Substitutions in a minibinder against chemotaxis protein CheW

The starting design was a 65-residue minibinder that laid two helices and their connecting loop across a largely β-stranded face of its target, the chemotaxis protein CheW from Planctomycetota. All structures and binding effects reported here were computed, not measured.

Target sequence: MQAVLEQKRKSDISTGSSHEGKYLTFVLCGEEYGIEILKVREIIGIMNITPVPQTPGHIKGVINLRGKVIPVIDLRSKFGFQEATHTKETCIIVVEVQHILTGVIVDTVSEVLDVNAEELEASPHFGNGVNTEMFLGMAKIKDKVKILLDIDKVLGTEDISAVESLAS

Starting design: PSEEERMLDELVEFFEALMKKRRESKGYYIDSPPEEDYDEEDIEFREKIRAFFRFLDELIELRNQ

In silico complex, binder last:
Amino acid sequence: MQAVLEQKRKSDISTGSSHEGKYLTFVLCGEEYGIEILKVREIIGIMNITPVPQTPGHIKGVINLRGKVIPVIDLRSKFGFQEATHTKETCIIVVEVQHILTGVIVDTVSEVLDVNAEELEASPHFGNGVNTEMFLGMAKIKDKVKILLDIDKVLGTEDISAVESLAS
Amino acid sequence: PSEEERMLDELVEFFEALMKKRRESKGYYIDSPPEEDYDEEDIEFREKIRAFFRFLDELIELRNQ
């Protein structure tokens, strides 16, 4: 009985720790998502993207940001959503993942949200289970739910290898 | 709270004030019109947003020491 209780406590600590903090929120397909503000390096409007052949479809190419070549990924495409026509609200969020600057295209940016422990919930269990690794959890604020992404996991090993070869 | 956490809170308040002012004046969040179409408010907003991320980078560097 003691060992079971200790295992449960350790599991709860492992599952729930360290996801409080500040998140930049944004919209994809009408749903709100968040990434840790400390992973964000810049937010810019959509600009011309130079396509690079033979990359996965969600890797849209590169941009020149003040002399730096930044790979750009379409998060709608990465998540299997239908791509949208860019608008005046379409943004590129520049994040740093494993020391590589990468731009991610989103429908619009919303706000920086301070997520407390009481607002934080564990990731939902989906039927396939695979995509839950990219989630830090969910924030429930004023009866609305925002999905908190682990941007390091969203850009998996394959994506990191591809963007690393494009970055300068 | 630590000094780094307090500085982050202040930076976020600065960012939220910028975004609120932008939405009230332009009706959209972050937009990149062609540079020839920038008015003085566009220039000021872009400079302040860049300053925010520069200070955020400095805070991240302090945290990593």

On the binder's first helix, Leu8, Val12 and Phe15 covered a patch formed by target Lys22, Leu24, Ile43 and Val112. Binder Asp9 formed a salt bridge with target Lys22, while binder Glu16 and Arg23 hydrogen-bonded to the target backbone at Val112 and Ser110, respectively. From the loop, Ile30 reached target Ile43, Ile44 and Cys91. On the second helix, Phe53 lay along target Val40 to Ile43, Asp57 paired with target Arg41, and Leu56, Ile60 and Arg63 covered target Ile37 and Leu38.

In trial 1, the variant carrying L8D, F15R and R50K was predicted to be a far poorer binder than the starting design. It could not be placed reliably on the target. Leu8 had rested against target Lys22, Phe15 had covered target Leu24, Ile43 and Val112, and Arg50 had sat near target Arg66. Introducing charges at two nonpolar contacts was a plausible cause, although the three effects could not be separated.

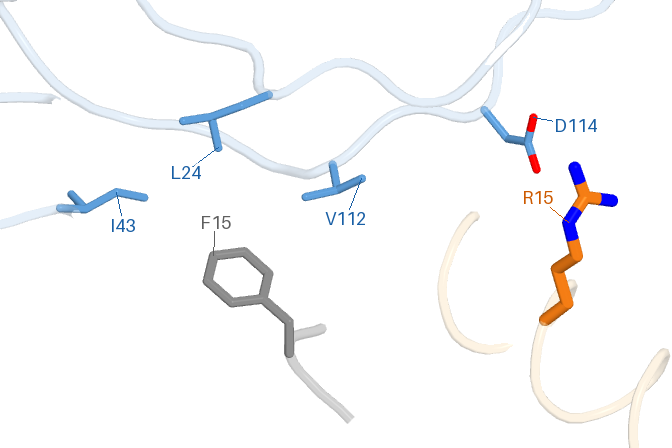
F15R laid onto the earlier design's pose, with the old side chain gray, the new one orange, and target Leu24, Ile43, Val112 and Asp114 blue. Only one of the repeated predictions is pictured each time, with dashes for its possible hydrogen bonds; only those that persist from model to model count as bonds in the text.

Trial 2 combined L8K, R46A and I60E and gave a large computed regression from the starting design. Its binding position was uncertain. In the earlier arrangement, Lys8 would have faced the like charge of target Lys22, and Glu60 would have replaced a hydrophobic partner of target Leu38, so either might have contributed. Arg46 had only grazed target Ile43 and Ile44.

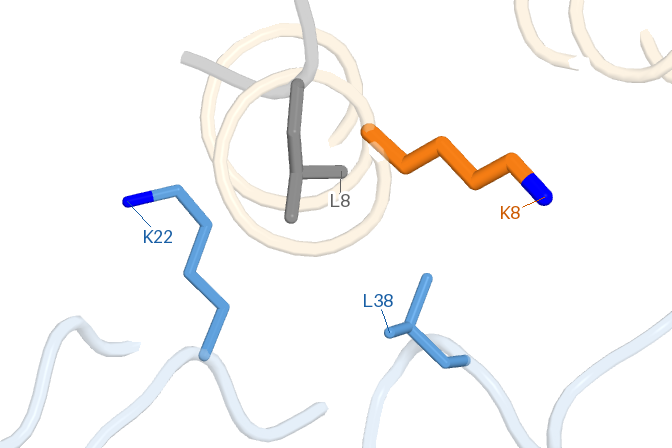
L8K laid onto the earlier design's pose, beside target Lys22 and Leu38.

With E16N, in trial 3, the target was expected to be held far more tightly. Glu16 had bonded to the backbone of target Val112 but brought its negative charge close to target Glu111. The shorter, neutral Asn16 kept the hydrogen bond, which suggested that the gain came from relieving repulsion. E16N was carried forward.

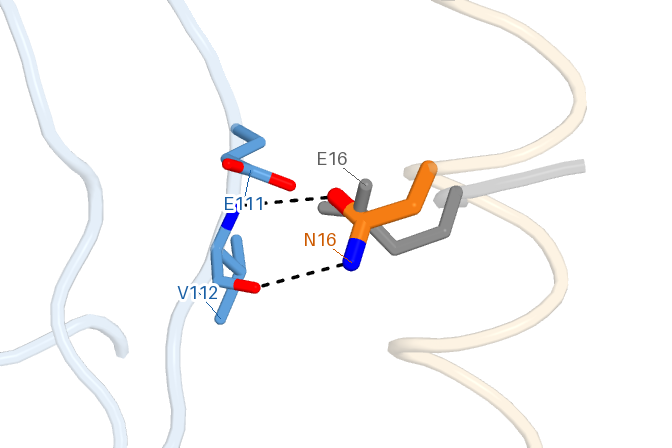
E16N beside target Glu111 and Val112.

Variant N16H, in trial 4, was modelled as a weaker binder than the best design so far. His16 retained the backbone bond to target Val112 and added packing there, but binder Tyr28 lost contact with target Glu89, as did binder Phe52 with target Ile37. The bulkier ring may have shifted how the binder sat.

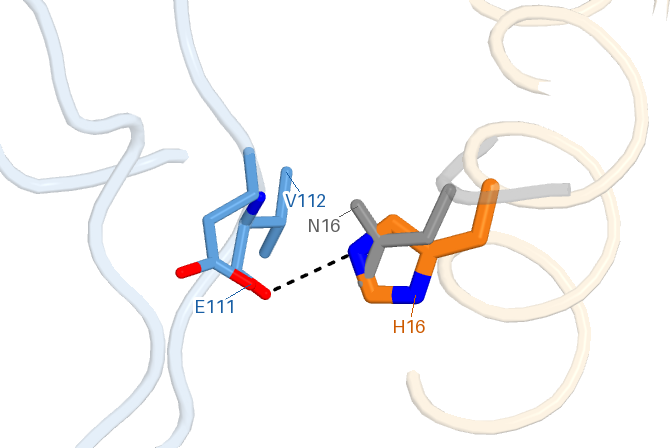
N16H with target Glu111 and Val112.

Trial 5, P33Y, produced essentially no predicted change from the best design so far. Pro33, in the loop, had no persistent partner, whereas Tyr33 reached target Met47. The added contact brought no evident benefit, and proline was retained.

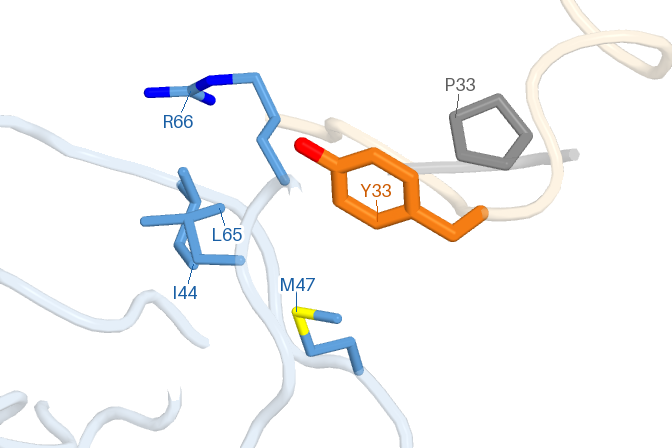
P33Y among target Ile44, Met47, Leu65 and Arg66.

With D31P, in trial 6, the binder was predicted to grip the target more tightly. Asp31 had scarcely met target Gly45, but with proline the two backbones formed a hydrogen bond. Binder Ile30 and Ser32 also closed onto Gly45, and Ser32 bonded to the backbone of target Ile46. Proline restricts backbone rotation and probably held the loop in a shape suited to this segment. D31P joined E16N in the best design so far.

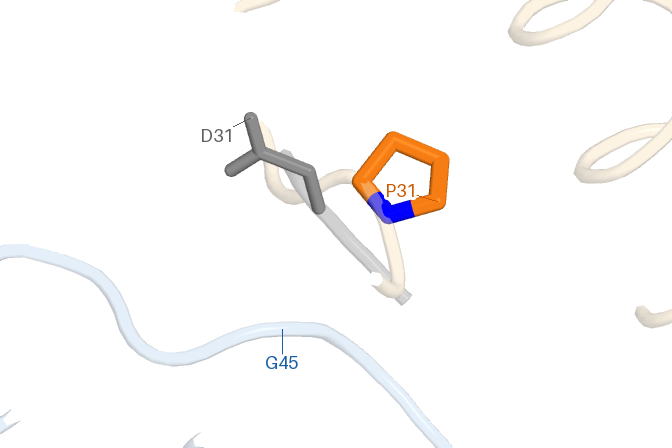
D31P next to target Gly45.

In trial 7, variant F52D was computed to be a severely compromised binder. Phe52 had lain against target Ile37, while Asp52 made no lasting contact. A new salt bridge from binder Arg50 to target Glu42 did not compensate, nor did binder Phe53 reaching Ile37. A carboxylate probably suited these nonpolar surroundings poorly, and aspartate may also have destabilized the helix.

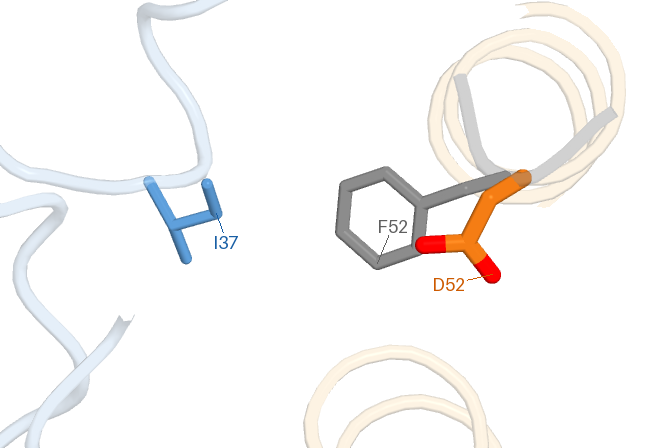
F52D beside target Ile37.

Trial 8 introduced L8Y, N16F and Y28N, and predicted binding fell far below that of the best design so far. Tyr8 kept the contact with target Lys22 and extended to target Ile37 and Leu38, and Asn28 still touched target Glu89. Phe16, however, lost both the hydrogen bond and the packing that Asn16 had made with target Val112. That loss was a likely contributor, but it was not tested alone.

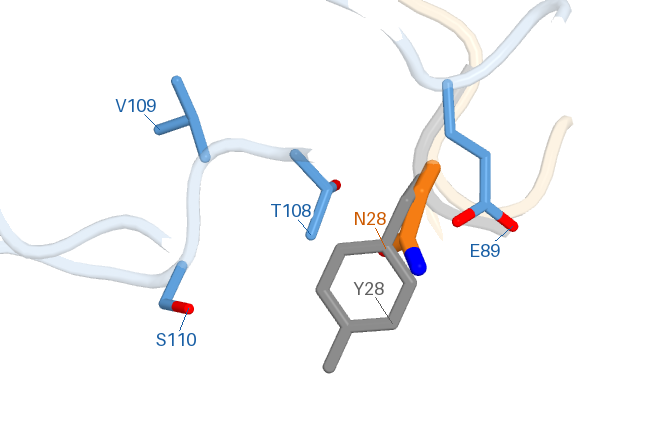
Y28N with target Glu89, Thr108, Val109 and Ser110.

With F15Q, in trial 9, the target was expected to be held far more weakly. Phe15 had spanned target Leu24, Ile43, Glu111 and Val112, whereas Gln15 engaged nothing consistently, and the contacts of binder Arg23, Tyr28 and Tyr29 shifted or disappeared. A flexible amide apparently could not replace an aromatic ring on this mostly hydrophobic patch.

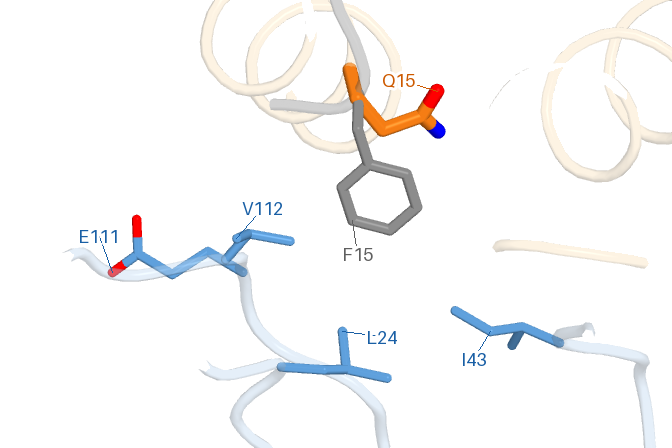
F15Q among target Leu24, Ile43, Glu111 and Val112.

Variant Y28L, in trial 10, was modelled as roughly equivalent to the best design so far and was not kept. Tyr28 had leaned on target Glu89, while Leu28 only brushed that residue and target Thr108 to Ser110. The backbone bond between binder Pro31 and target Gly45 was also lost. The contacts did not explain why these losses cost so little.

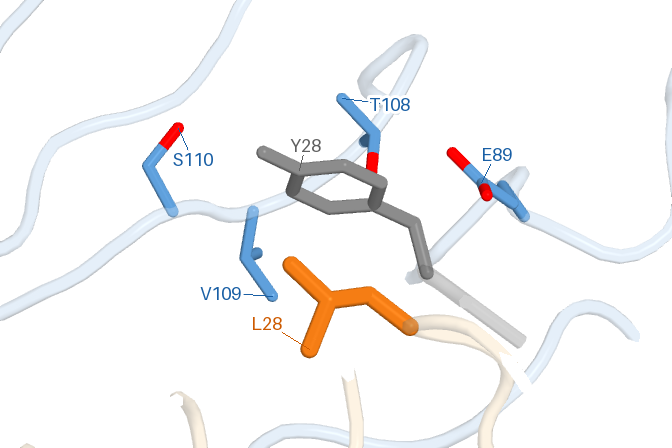
Y28L near target Glu89, Thr108, Val109 and Ser110.

Trial 11, F15Y, left computed binding about the same. Tyr15 preserved all the packing of Phe15 and bonded to the backbone of target Ser110, while binder Arg23 gave up its own bond there and paired with target Glu111. Set beside F15Q, this suggested that the ring was what mattered and that the hydroxyl merely redistributed polar contacts. Phe15 was retained.

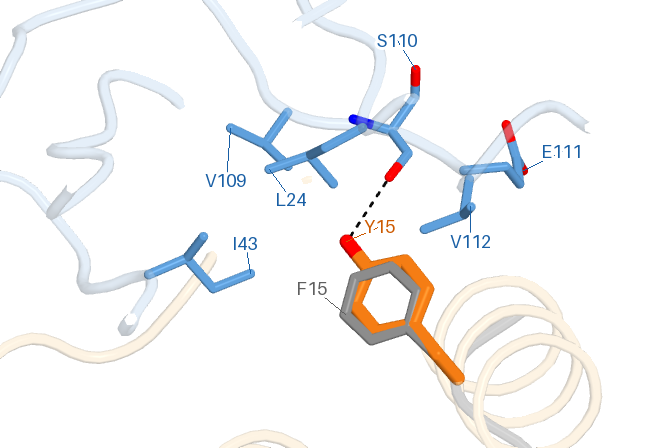
F15Y among target Leu24, Ile43, Ser110, Glu111 and Val112.

With V12D, in trial 12, the predicted hold on the target was far weaker. Like valine, Asp12 sat against target Lys22 and Val112, and it added a salt bridge to Lys22, but it also lay close to target Asp114. Repulsion and the cost of partly burying a charge probably outweighed the new ion pair.

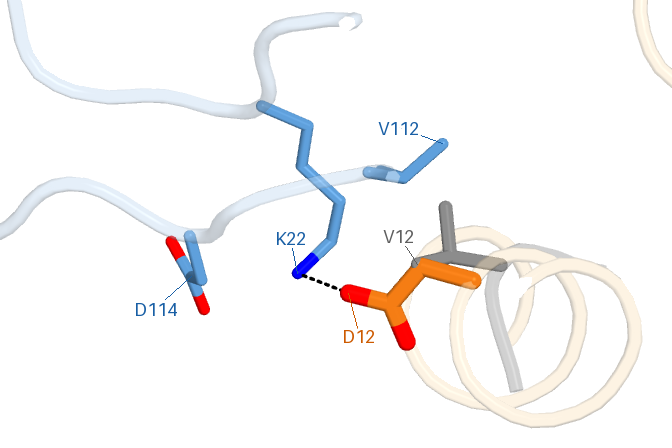
V12D with target Lys22, Val112 and Asp114.

In trial 13, the variant carrying N16S, R46K and F53L was predicted to be a much poorer binder. No dependable bound arrangement emerged. Previously, Asn16 had bonded to target Val112, Arg46 had been near target Arg66, and Phe53 had stretched across target Val40 to Ile43. The smaller residues at 16 and 53 may have fallen short of their partners, but the loss could not be assigned to one substitution.

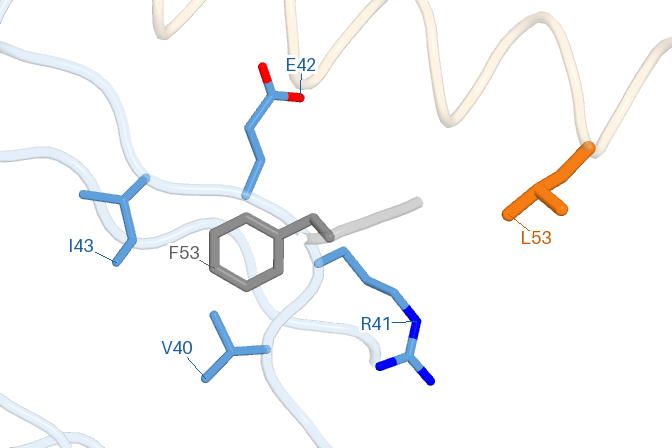
F53L laid onto the earlier design's pose, beside target Val40, Arg41, Glu42 and Ile43.

Trial 14 combined P34E, I49L and R63M and gave a computed improvement on the best design so far. Where Pro34 had no regular partner, Glu34 met target Met47 and Asn48 and bonded to the backbone of the latter. Leu49 settled against target Ile43 and Met63 against target Leu38, where their predecessors had made only glancing contact. Binder Leu8 also gained target Leu38, and binder Pro33 gained target Leu65, although binder Phe52 left target Ile37. Closer nonpolar packing or the new loop contact could have been responsible, and all three substitutions were carried forward.

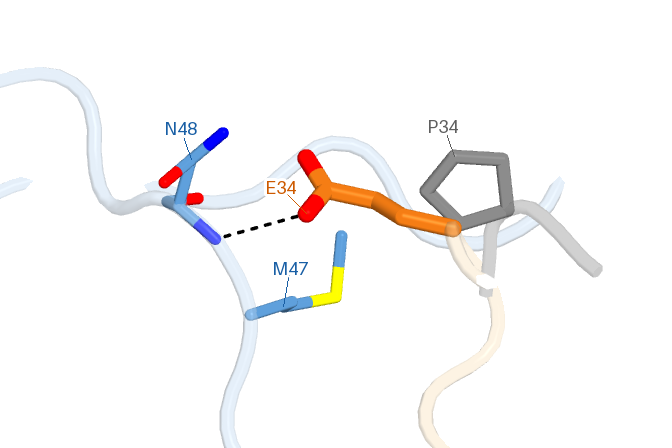
P34E beside target Met47 and Asn48.

With L56I, in trial 15, the target was expected to be held about equally tightly. The side chain moved from target Ile37 to Leu38, while binder Phe52 regained Ile37 and binder Leu8 released Leu38. Hydrophobic coverage seemed simply to have been rearranged, and Leu56 stayed.

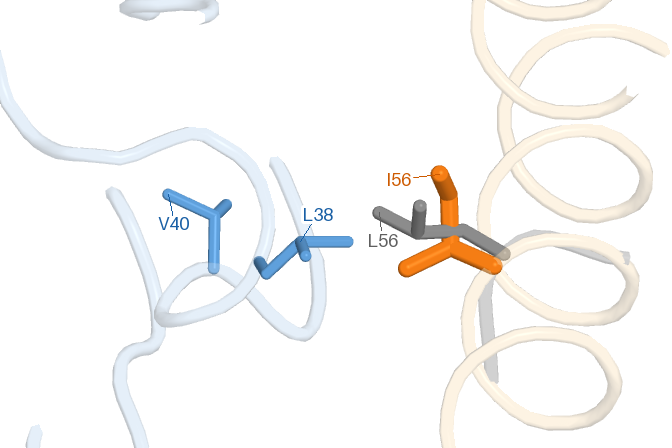
L56I near target Leu38 and Val40, with the old binder laid onto the new pose.

Variant P33Y, tested on the updated design in trial 16, was modelled as comparable to the best design so far and was not adopted. Pro33 now contacted target Ile44, Met47 and Leu65. Tyrosine gave up Met47 and added hydrogen bonds to target Glu42 and Arg66. Such bonds compete with water, which may explain the lack of a net gain.

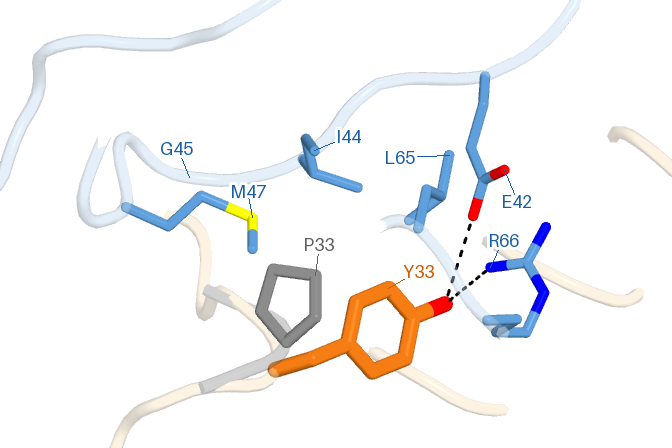
P33Y among target Glu42, Ile44, Met47, Leu65 and Arg66.

Trial 17, E34G, made no appreciable difference to predicted binding. Gly34 lost the contacts of Glu34 with target Met47 and Asn48, including the hydrogen bond. The glutamate side chain thus appeared dispensable, and the gain in trial 14 more likely came from I49L, R63M or the removal of Pro34. Glu34 remained in place.

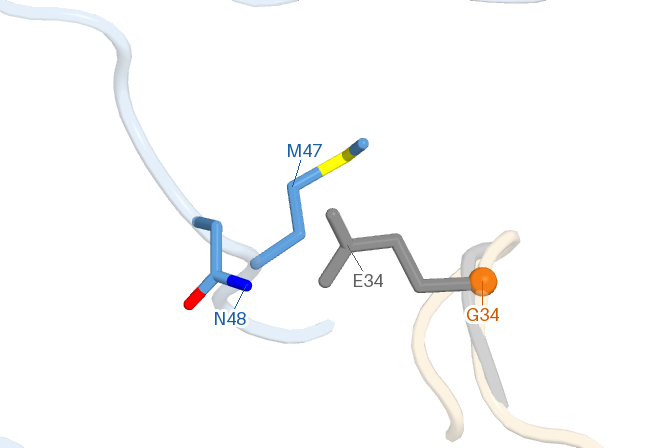
E34G beside target Met47 and Asn48.

With N16I, in trial 18, the binder was computed to hold the target more weakly. Ile16 only skimmed target Val112 and lacked the backbone bond made by asparagine. Binder Tyr28 also lost target Thr108, and binder Leu56 lost target Ile37. A nonpolar side chain probably left the backbone of Val112 without a suitable partner.

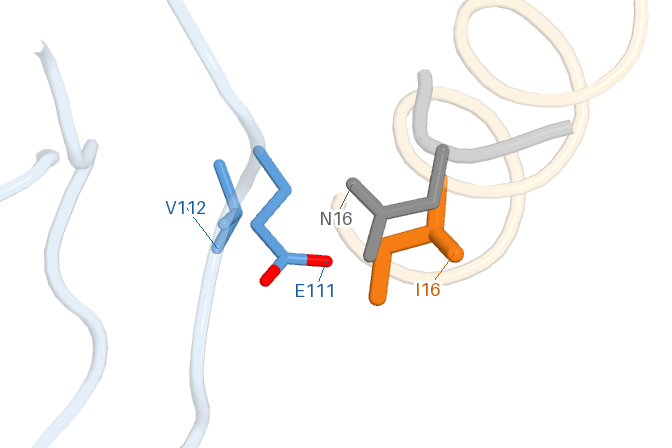
N16I next to target Glu111 and Val112.

In trial 19, variant Y29M was predicted to bind about as well as the best design so far and was not kept. Met29 lay against target Lys88 as Tyr29 had, although binder Glu34 lost its packing with target Asn48. The lysine contact did not appear to require an aromatic ring.

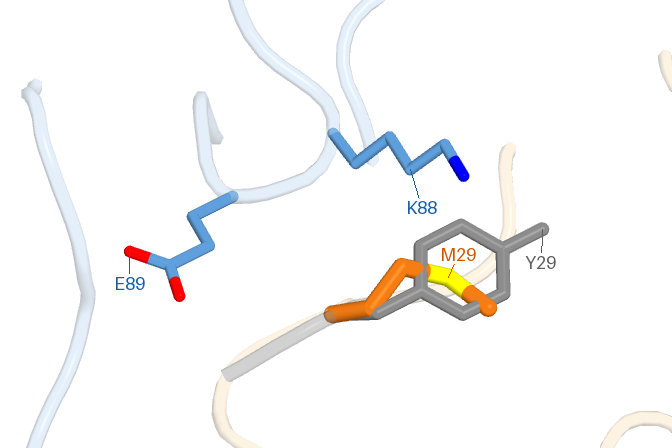
Y29M with target Lys88 and Glu89.

The best design overall was that of trial 14, which carried E16N, D31P, P34E, I49L and R63M. Its interface was modelled with confidence, and it was predicted to bind far better than the starting design.

Final design: PSEEERMLDELVEFFNALMKKRRESKGYYIPSPEEEDYDEEDIEFREKLRAFFRFLDELIELMNQ

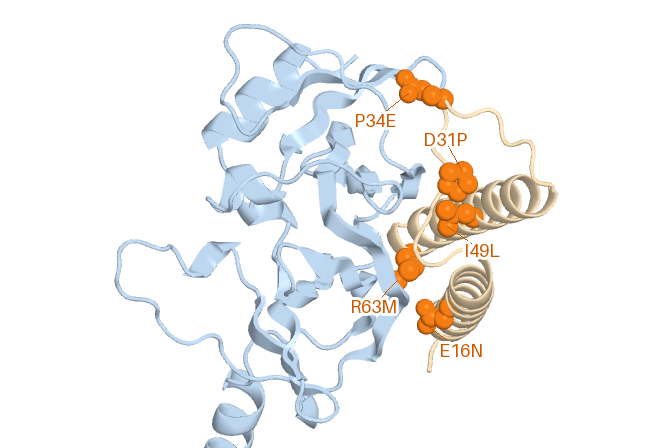
The whole final complex, with the target pale blue, the binder pale orange and the side chains that differ from the start shown as orange spheres.

Taken together, the predictions favored hydrophobic contacts from both helices, supported by hydrogen bonds to the target backbone. On the first helix they favored phenylalanine or tyrosine at position 15, over target Leu24, Ile43 and Val112, and a nonpolar residue such as valine at 12. Position 16 did best with asparagine, compact and neutral, which bonded to target Val112 without repelling target Glu111. In the loop, proline at 31 was preferred against target Gly45, whereas positions 28, 29, 33 and 34 tolerated the single substitutions tried.

On the second helix, the predictions favored phenylalanine over aspartate at 52 and accepted leucine or isoleucine at 56. The best design also presented nonpolar side chains at 49, 53, 60 and 63 to the target stretch from Ile37 to Ile43, although these positions were varied only in combination. The features to avoid, by these predictions, were acidic residues at 12 and 16 near target Asp114 and Glu111, polar replacements for the rings at 15 and 52, and bulky or nonpolar side chains at 16.